Designing a minibinder against a Leptotrichiaceae NUDIX hydrolase

A protein surface that mixes oily side chains with exposed polar groups poses an awkward problem. Covering the oily parts is favorable, but every polar group that loses its water needs a new partner. This site on a NUDIX hydrolase from Leptotrichiaceae is such a surface, with aromatic rings, hydroxyls, charges and open backbone side by side. All structures and binding changes described here are computed predictions rather than measurements.

The target sequence, which may be one domain of the protein: MGIPIKDGFKFLKGAIKYHPTTKVPLEYIIKDDAVCITIFDEDLKKVLLVEQYRPGVDKSTFENVAGIIDPGESPYFAISRELKEETGYNFEDIVDVISMKNPMLVDPYMTQYIHFYAGRLKSNEIIPGETDFDEAEDIKSHWIEIDQIENYLIDMKTLLSVKYFLPILKKMSVKNE

The starting minibinder, 63 residues long: MTEDELIAAAAQEVIDDFTRRGINPKFKQIAALVERLFPGFTVDQQEQAVIIVHNEFQRREAQ

Backbone model:
Amino acid sequence: MGIPIKDGFKFLKGAIKYHPTTKVPLEYIIKDDAVCITIFDEDLKKVLLVEQYRPGVDKSTFENVAGIIDPGESPYFAISRELKEETGYNFEDIVDVISMKNPMLVDPYMTQYIHFYAGRLKSNEIIPGETDFDEAEDIKSHWIEIDQIENYLIDMKTLLSVKYFLPILKKMSVKNE
Amino acid sequence: MTEDELIAAAAQEVIDDFTRRGINPKFKQIAALVERLFPGFTVDQQEQAVIIVHNEFQRREAQ
Repeated sequence: MGIPIKDGFKFLKGAIKYHPTTKVPLEYIIKDDAVCITIFDEDLKKVLLVEQYRPGVDKSTFENVAGIIDPGESPYFAISRELKEETGYNFEDIVDVISMKNPMLVDPYMTQYIHFYAGRLKSNEIIPGETDFDEAEDIKSHWIEIDQIENYLIDMKTLLSVKYFLPILKKMSVKNE
Repeated sequence: MTEDELIAAAAQEVIDDFTRRGINPKFKQIAALVERLFPGFTVDQQEQAVIIVHNEFQRREAQ
């Protein structure tokens, strides 16, 4: 059990809306929209996952690259920035970029939508550069065999992304022969 | 013209502009030109054009 908060949240925001017909107060969480990107290796055999601590489950998780969209930042800028910061890969290292047409609601008691992207590493020989973590982050990158990803994942956005994008990327690779 | 066709045409105009100038653009350069030439696009329309242009120049580099 975590330490109870006595003086309100520092980083989380809550609010109330009244149900439109029952008029009861409903609490919800205000959270900025985010982006995520799933990077597959050159051969579409592995996926790039980041490992980090998550307080909600009190353990490290494996997830696709993700982050909050900064004020005034477009989603496609945010994804380029987050990829570099978390993994050291530049967006120029990625080919066959695709996105999901509509962002997806994370949780119906939160305001947050996530924009989904995927791409393929141009070459498995590319060495990622320096990462850039803030003080709350300790993130490690891993290339995980796609056949084994369900042994690693409790994160819905990552599993959804792999299942959604992998068939599309396979078709794109065949057409580009 | 469908929305997809409009976006593809916009992306092709940006591709042609960089090609004419002999520029192999970075992602930020692509985004800047799309935003300058197509300020009336929604963010989603701009994004899709940026993605098309990015993928084309990365395909050229792989050859």

The binder's second helix lies against the target's helical residues Y76, F77, S80 and F91. Its third helix reaches from target Y76 to Y117, on a strand, and to loop residues between I94 and S99. Each mutant is made from the best design so far, the incumbent, and ranked against it.

Binder V43, on the third helix, only grazes target S74, P75 and Y76. Would V43I be worth keeping? Not especially; predicted binding barely changes. Isoleucine still just brushes P75 and Y76, and binder A31 loses touch with Y76. The extra carbon seems to find little to cover, so valine stays.

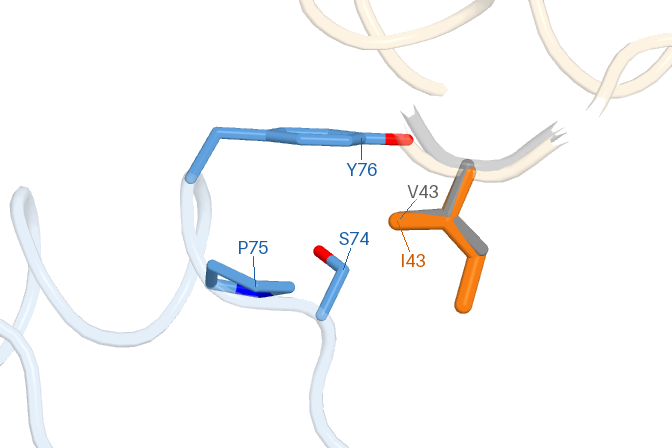
V43I beside target S74, P75 and Y76, with the old side chain gray, the new one orange and target residues blue. Only one of the repeated predictions is pictured each time, with dashes for its possible hydrogen bonds; only those that persist from model to model count as bonds in the text.

Binder F27, on the second helix, rests against target Y76, S80 and F91, while its backbone hydrogen bonds to target E92. Is predicted binding gained or reduced with F27N? Reduced. Asparagine touches and hydrogen bonds to Y76 but gives up the other partners, and the bonds from binder E35 to target Y76 and binder E47 to target S99 disappear. A small amide is probably a poor substitute for a broad ring here.

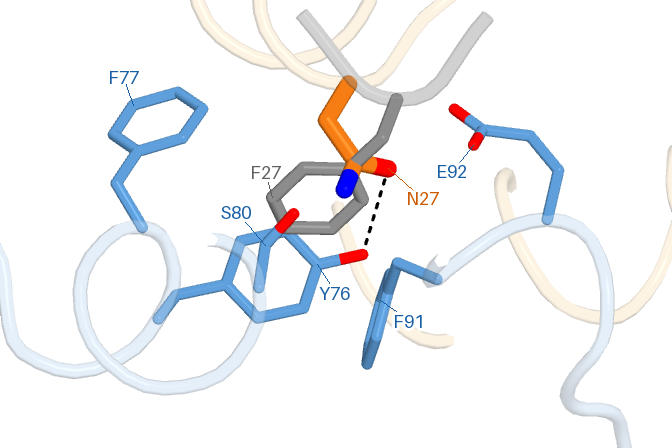
F27N among target Y76, F77, S80, F91 and E92.

F27Y instead adds a hydroxyl to the ring that meets target Y76, S80 and F91. Does it make the binder stick better in the model? Yes, predicted binding improves, and this mutant becomes the incumbent. Tyrosine keeps the old contacts and adds a hydrogen bond to the backbone of Y76, while binder Q46 now touches and bonds to Y76 too. The gain likely comes from adding polar contacts without sacrificing the aromatic fit.

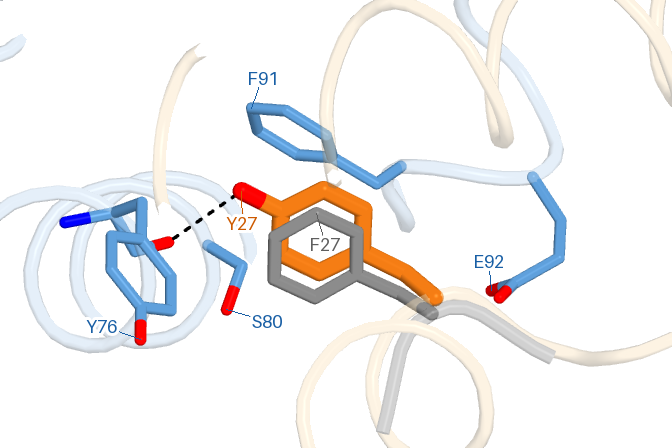
F27Y with target Y76, S80, F91 and E92.

Binder E47, on the third helix, lies against target Y76 and Y117 and hydrogen bonds to S99 and Y117. Is the binder improved by E47K? It appears not; predicted binding worsens sharply, and glutamate stays. The mutant cannot be placed reliably on the target, so its contacts are unknown. A plausible cause is that glutamate accepts hydrogen bonds from hydroxyls, which the longer, positively charged lysine cannot do.

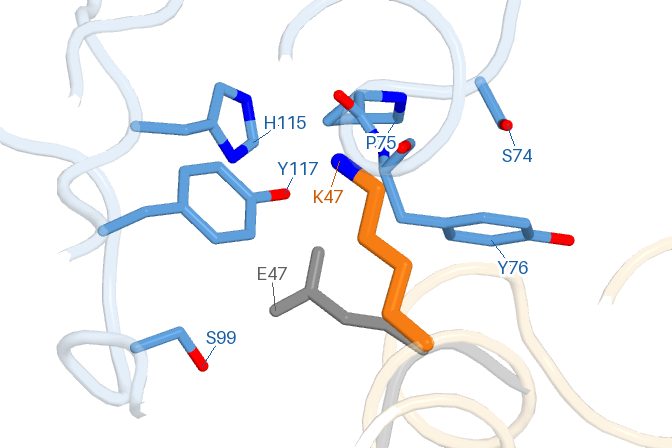
E47K laid onto the earlier design's pose, near target Y76, S99, H115 and Y117.

Farther along that helix, binder N55 sits against target D96 and V97 and hydrogen bonds to their backbone. If N55Q were adopted, would it be worth keeping? No, computed binding declines steeply, and no trustworthy arrangement of the complex emerges. Glutamine offers the same amide one carbon farther out, which suggests that bonding to this stretch of backbone demands a precise reach.

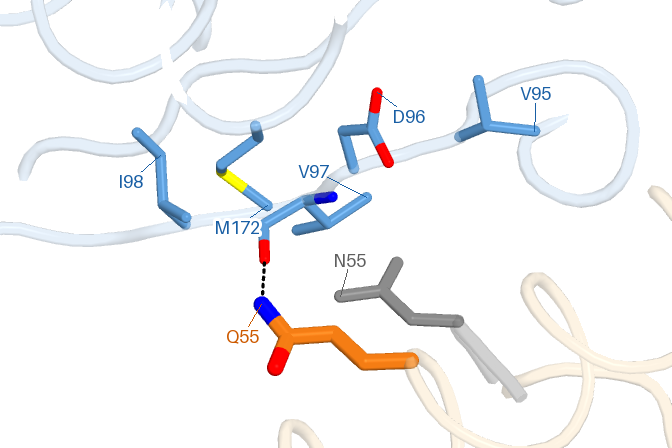
N55Q beside target V95, D96, V97 and I98.

Binder H54, also on the third helix, touches target F91 and V97 and, in the incumbent, bonds to the backbone of F91 and I94. Is modelled binding gained or reduced with H54W? Reduced. Tryptophan keeps most of these contacts and reaches target E92, but loses the bond to F91. Binder N55 and Q58 also lose their bonds to the backbone of target D96 and E92, respectively. The larger ring probably disturbs this network, and new contacts from binder E35 to target S74 and F77 do not seem to compensate.

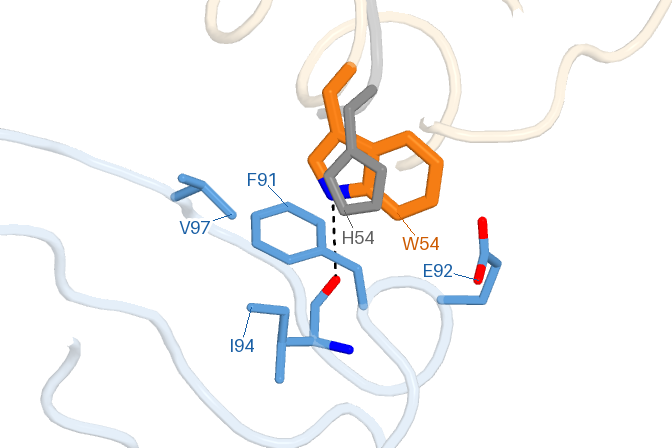
H54W among target F91, E92, I94 and V97.

On the second helix, binder E35 touches and hydrogen bonds to target Y76. Does E35Y give a better predicted grip? No, it makes modelled binding much worse. The tyrosine itself looks well connected, bonding to target S74 and Y76 and lying against Y76 and F77. However, binder Q46 loses its hold on Y76, and binder V43 parts from target P75. The ring may win its contacts at its neighbors' expense.

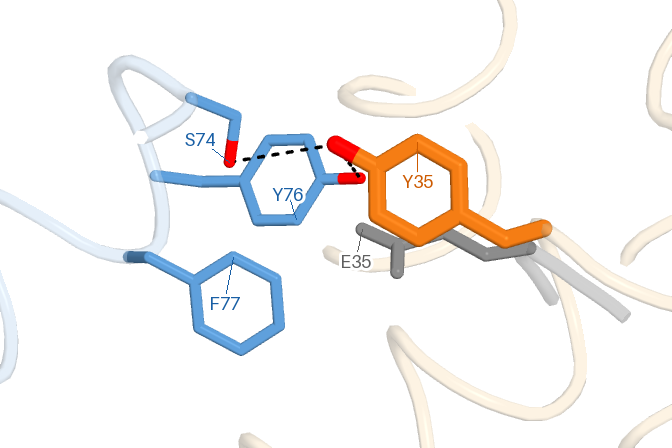
E35Y next to target S74, Y76 and F77.

Binder K26 sits in a loop and leans on target E92. Is the design improved by K26R? It appears not; the prediction hardly moves, and lysine stays. Arginine keeps the contact and adds a salt bridge to E92. Such pairs often earn little when water competes for both charges, which may be the case here.

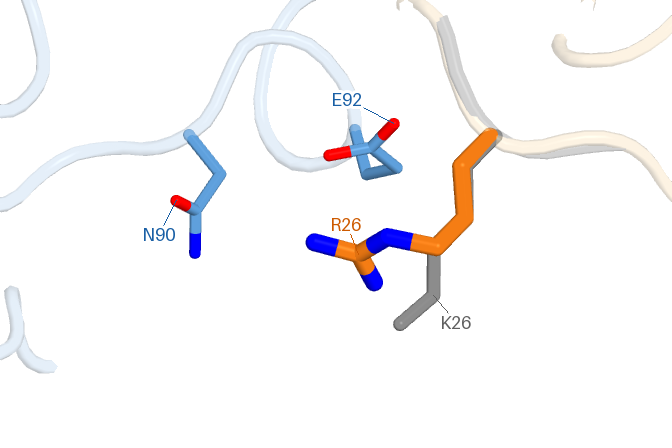
K26R near target N90 and E92.

Binder V50, in the third helix, nestles against target Y76. Would V50L be worth adopting? No, predicted binding falls a long way. Leucine still meets Y76, but binder E47 and Q48 lose their hydrogen bonds to target S99, and binder H54 loses its bond to the backbone of target F91. The longer side chain may wedge the helix away from its polar partners.

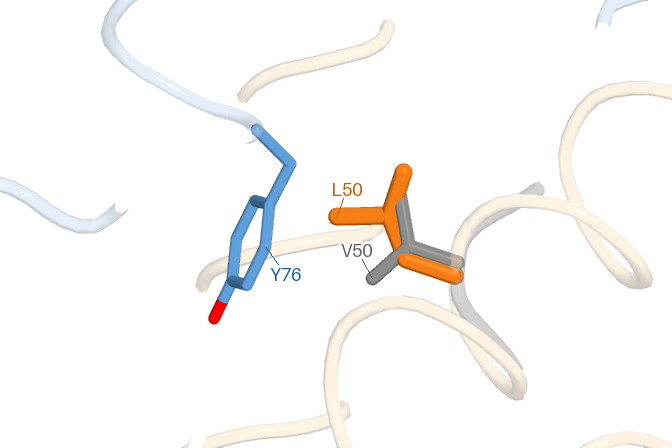
V50L beside target Y76.

Binder K28, on the second helix, lies along target F77. Is computed binding gained or reduced with K28R? Neither; it is essentially unchanged, so the incumbent stands. Arginine meets the same ring, and binder E35 now touches it as well. Either long side chain can presumably provide similar cover.

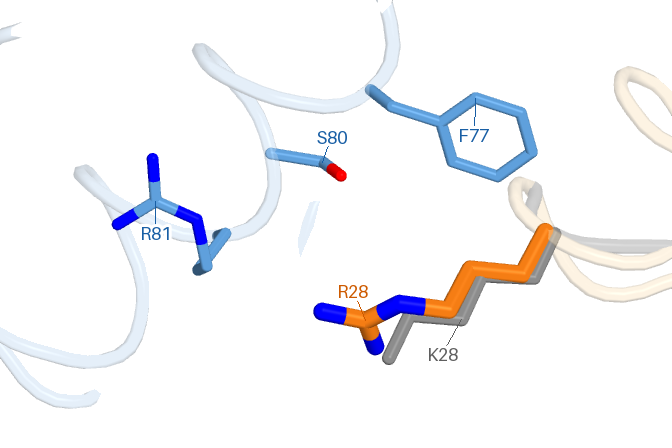
K28R with target F77, S80 and R81.

Binder Q48, on the third helix, hydrogen bonds to target S99. Does Q48L make the binder stick better in the model? No, predicted binding stays roughly where it was, and glutamine remains. Leucine cannot make the bond and only skims S99. That bond therefore seems dispensable, perhaps because binder E47 also engages the serine.

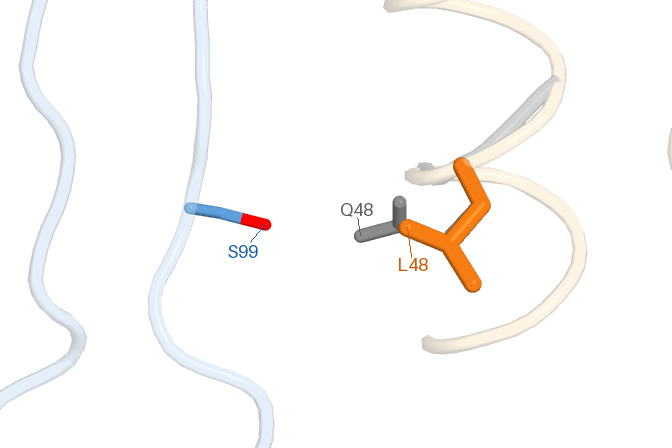
Q48L next to target S99.

Back in the binder's loop, K26Q removes the positive charge resting against target E92. Is this an improvement? It appears not; computed binding is about the same, and the mutation is left behind. Glutamine still touches E92. With lysine, arginine and glutamine ranking alike, charge seems to matter little at this position.

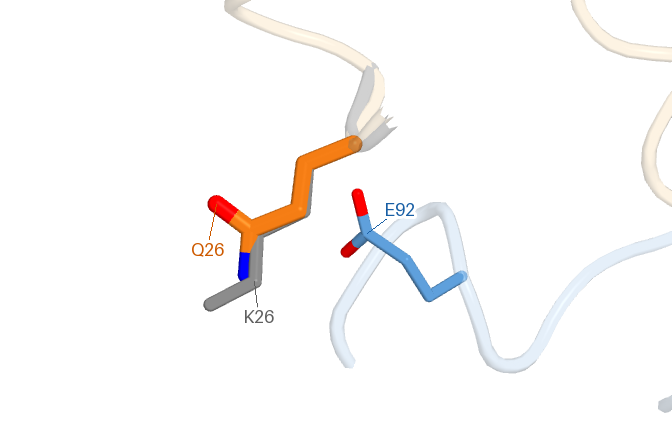
K26Q beside target E92.

N55M replaces the binder amide that bonds to the backbone of target D96 and V97 with a flexible, oily chain. Would it be worth keeping? No, predicted binding declines severely. The model cannot settle on how this mutant sits, leaving no contacts to interpret. Methionine and glutamine are both longer than asparagine, so their results fit a need for a short polar group.

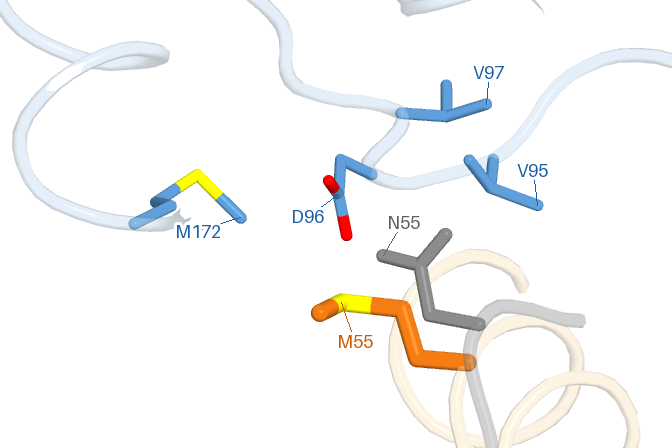
N55M near target V95, D96, V97 and M172.

Toward the end of the third helix, binder Q58 touches target E92 and V95 and, in the incumbent, bonds to the backbone of E92 and I94. Is predicted binding gained or reduced with Q58R? Gained, and Q58R joins F27Y in the incumbent. Arginine still lies against E92 and V95 but drops the backbone bonds, so the contacts do not explain the result. Attraction to the acidic target residues nearby is possible, though no salt bridge appears.

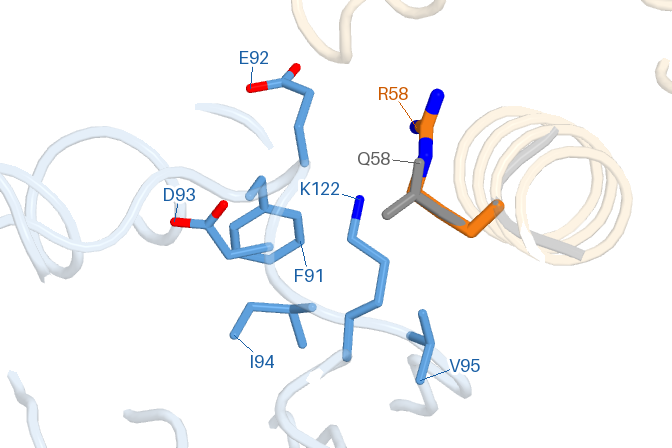
Q58R among target E92, D93, I94, V95 and K122.

Binder A31, on the second helix, offers just a methyl group to target Y76. Does A31I make the modelled binder hold on better? Yes, predicted binding improves, and the mutation is carried forward. Isoleucine spans both Y76 and the neighboring target F77. It probably fills spare room beside the rings and shields more oily surface from water.

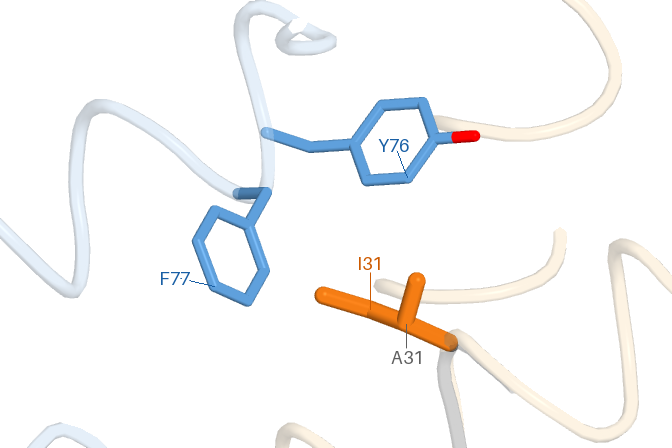
A31I with target Y76 and F77.

K28Y puts a ring where the binder's lysine runs along target F77. Is the binder improved by it? It appears not; predicted binding holds level, and lysine stays. Tyrosine touches F77 and finds no new partner. As with arginine, it seems to offer nothing that the lysine chain does not already supply.

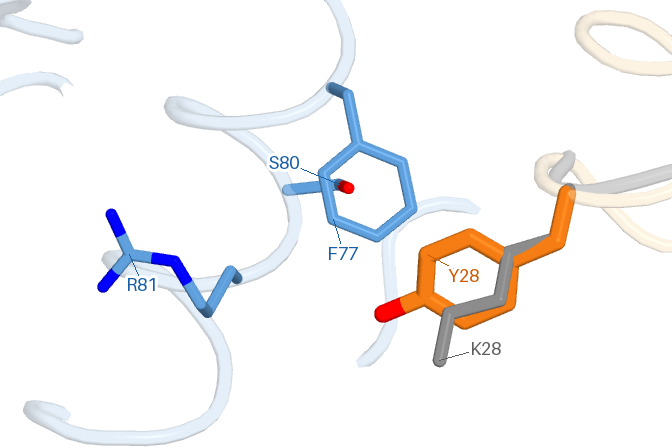
K28Y near target F77, S80 and R81.

Binder I51, on the third helix, contacts target V97. If I51F were adopted, would it be worth keeping? Not especially; computed binding barely changes, and isoleucine remains. Phenylalanine reaches target Y76, I79 and Y117 as well as V97, so the contacts alone do not explain the tie. The cost of fitting the ring may offset its wider reach.

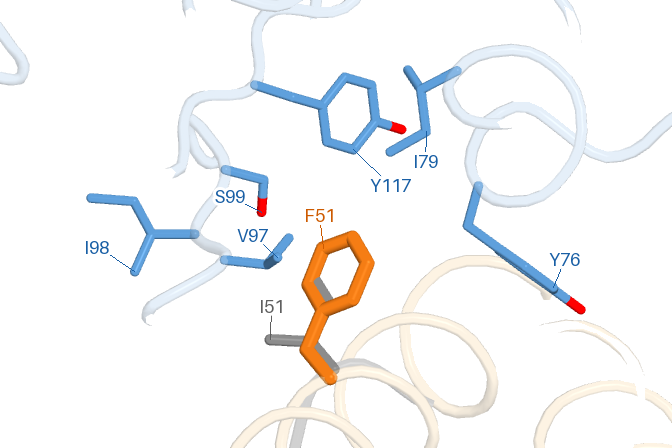
I51F among target Y76, I79, V97 and Y117.

The best design of the series carries F27Y, A31I and Q58R. It ranks far above the start in predicted binding, and its interface is modelled with confidence.

Its sequence: MTEDELIAAAAQEVIDDFTRRGINPKYKQIIALVERLFPGFTVDQQEQAVIIVHNEFRRREAQ

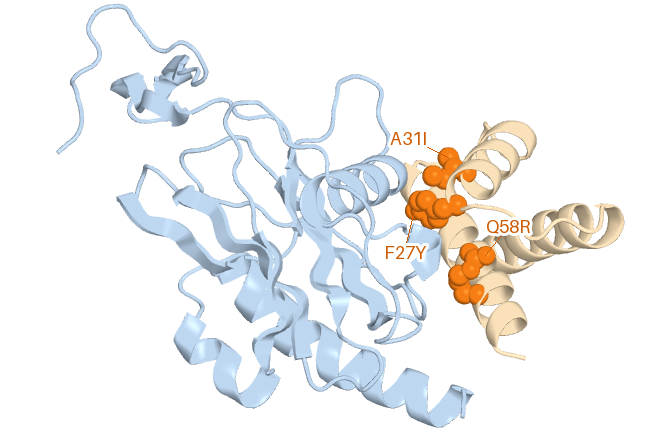
The whole final complex, with the target pale blue, the binder pale orange and the side chains changed by F27Y, A31I and Q58R as orange spheres.

The predictions favor a binder that surrounds target Y76 and covers its aromatic neighbors. At binder position 27, that means a ring that can also hydrogen bond, with tyrosine ahead of phenylalanine and asparagine behind both. Position 31 benefits from a larger hydrophobic side chain such as isoleucine, whereas position 50 favors compact valine over leucine.

The binder's polar positions appear to carry the rest of the interface. The predictions favor glutamate at 47 for target S99 and Y117, glutamate at 35 for target Y76, histidine at 54 and asparagine at 55 for the target's exposed backbone, and arginine at 58 for less certain reasons. Binder positions 26, 28, 43, 48 and 51 tolerate the substitutions tried without gaining from them. The changes to avoid, by these predictions, are reversing the charge at 47, lengthening 55, removing the ring at 27 and adding bulk at 35, 50 or 54, where a larger side chain comes with lost hydrogen bonds elsewhere.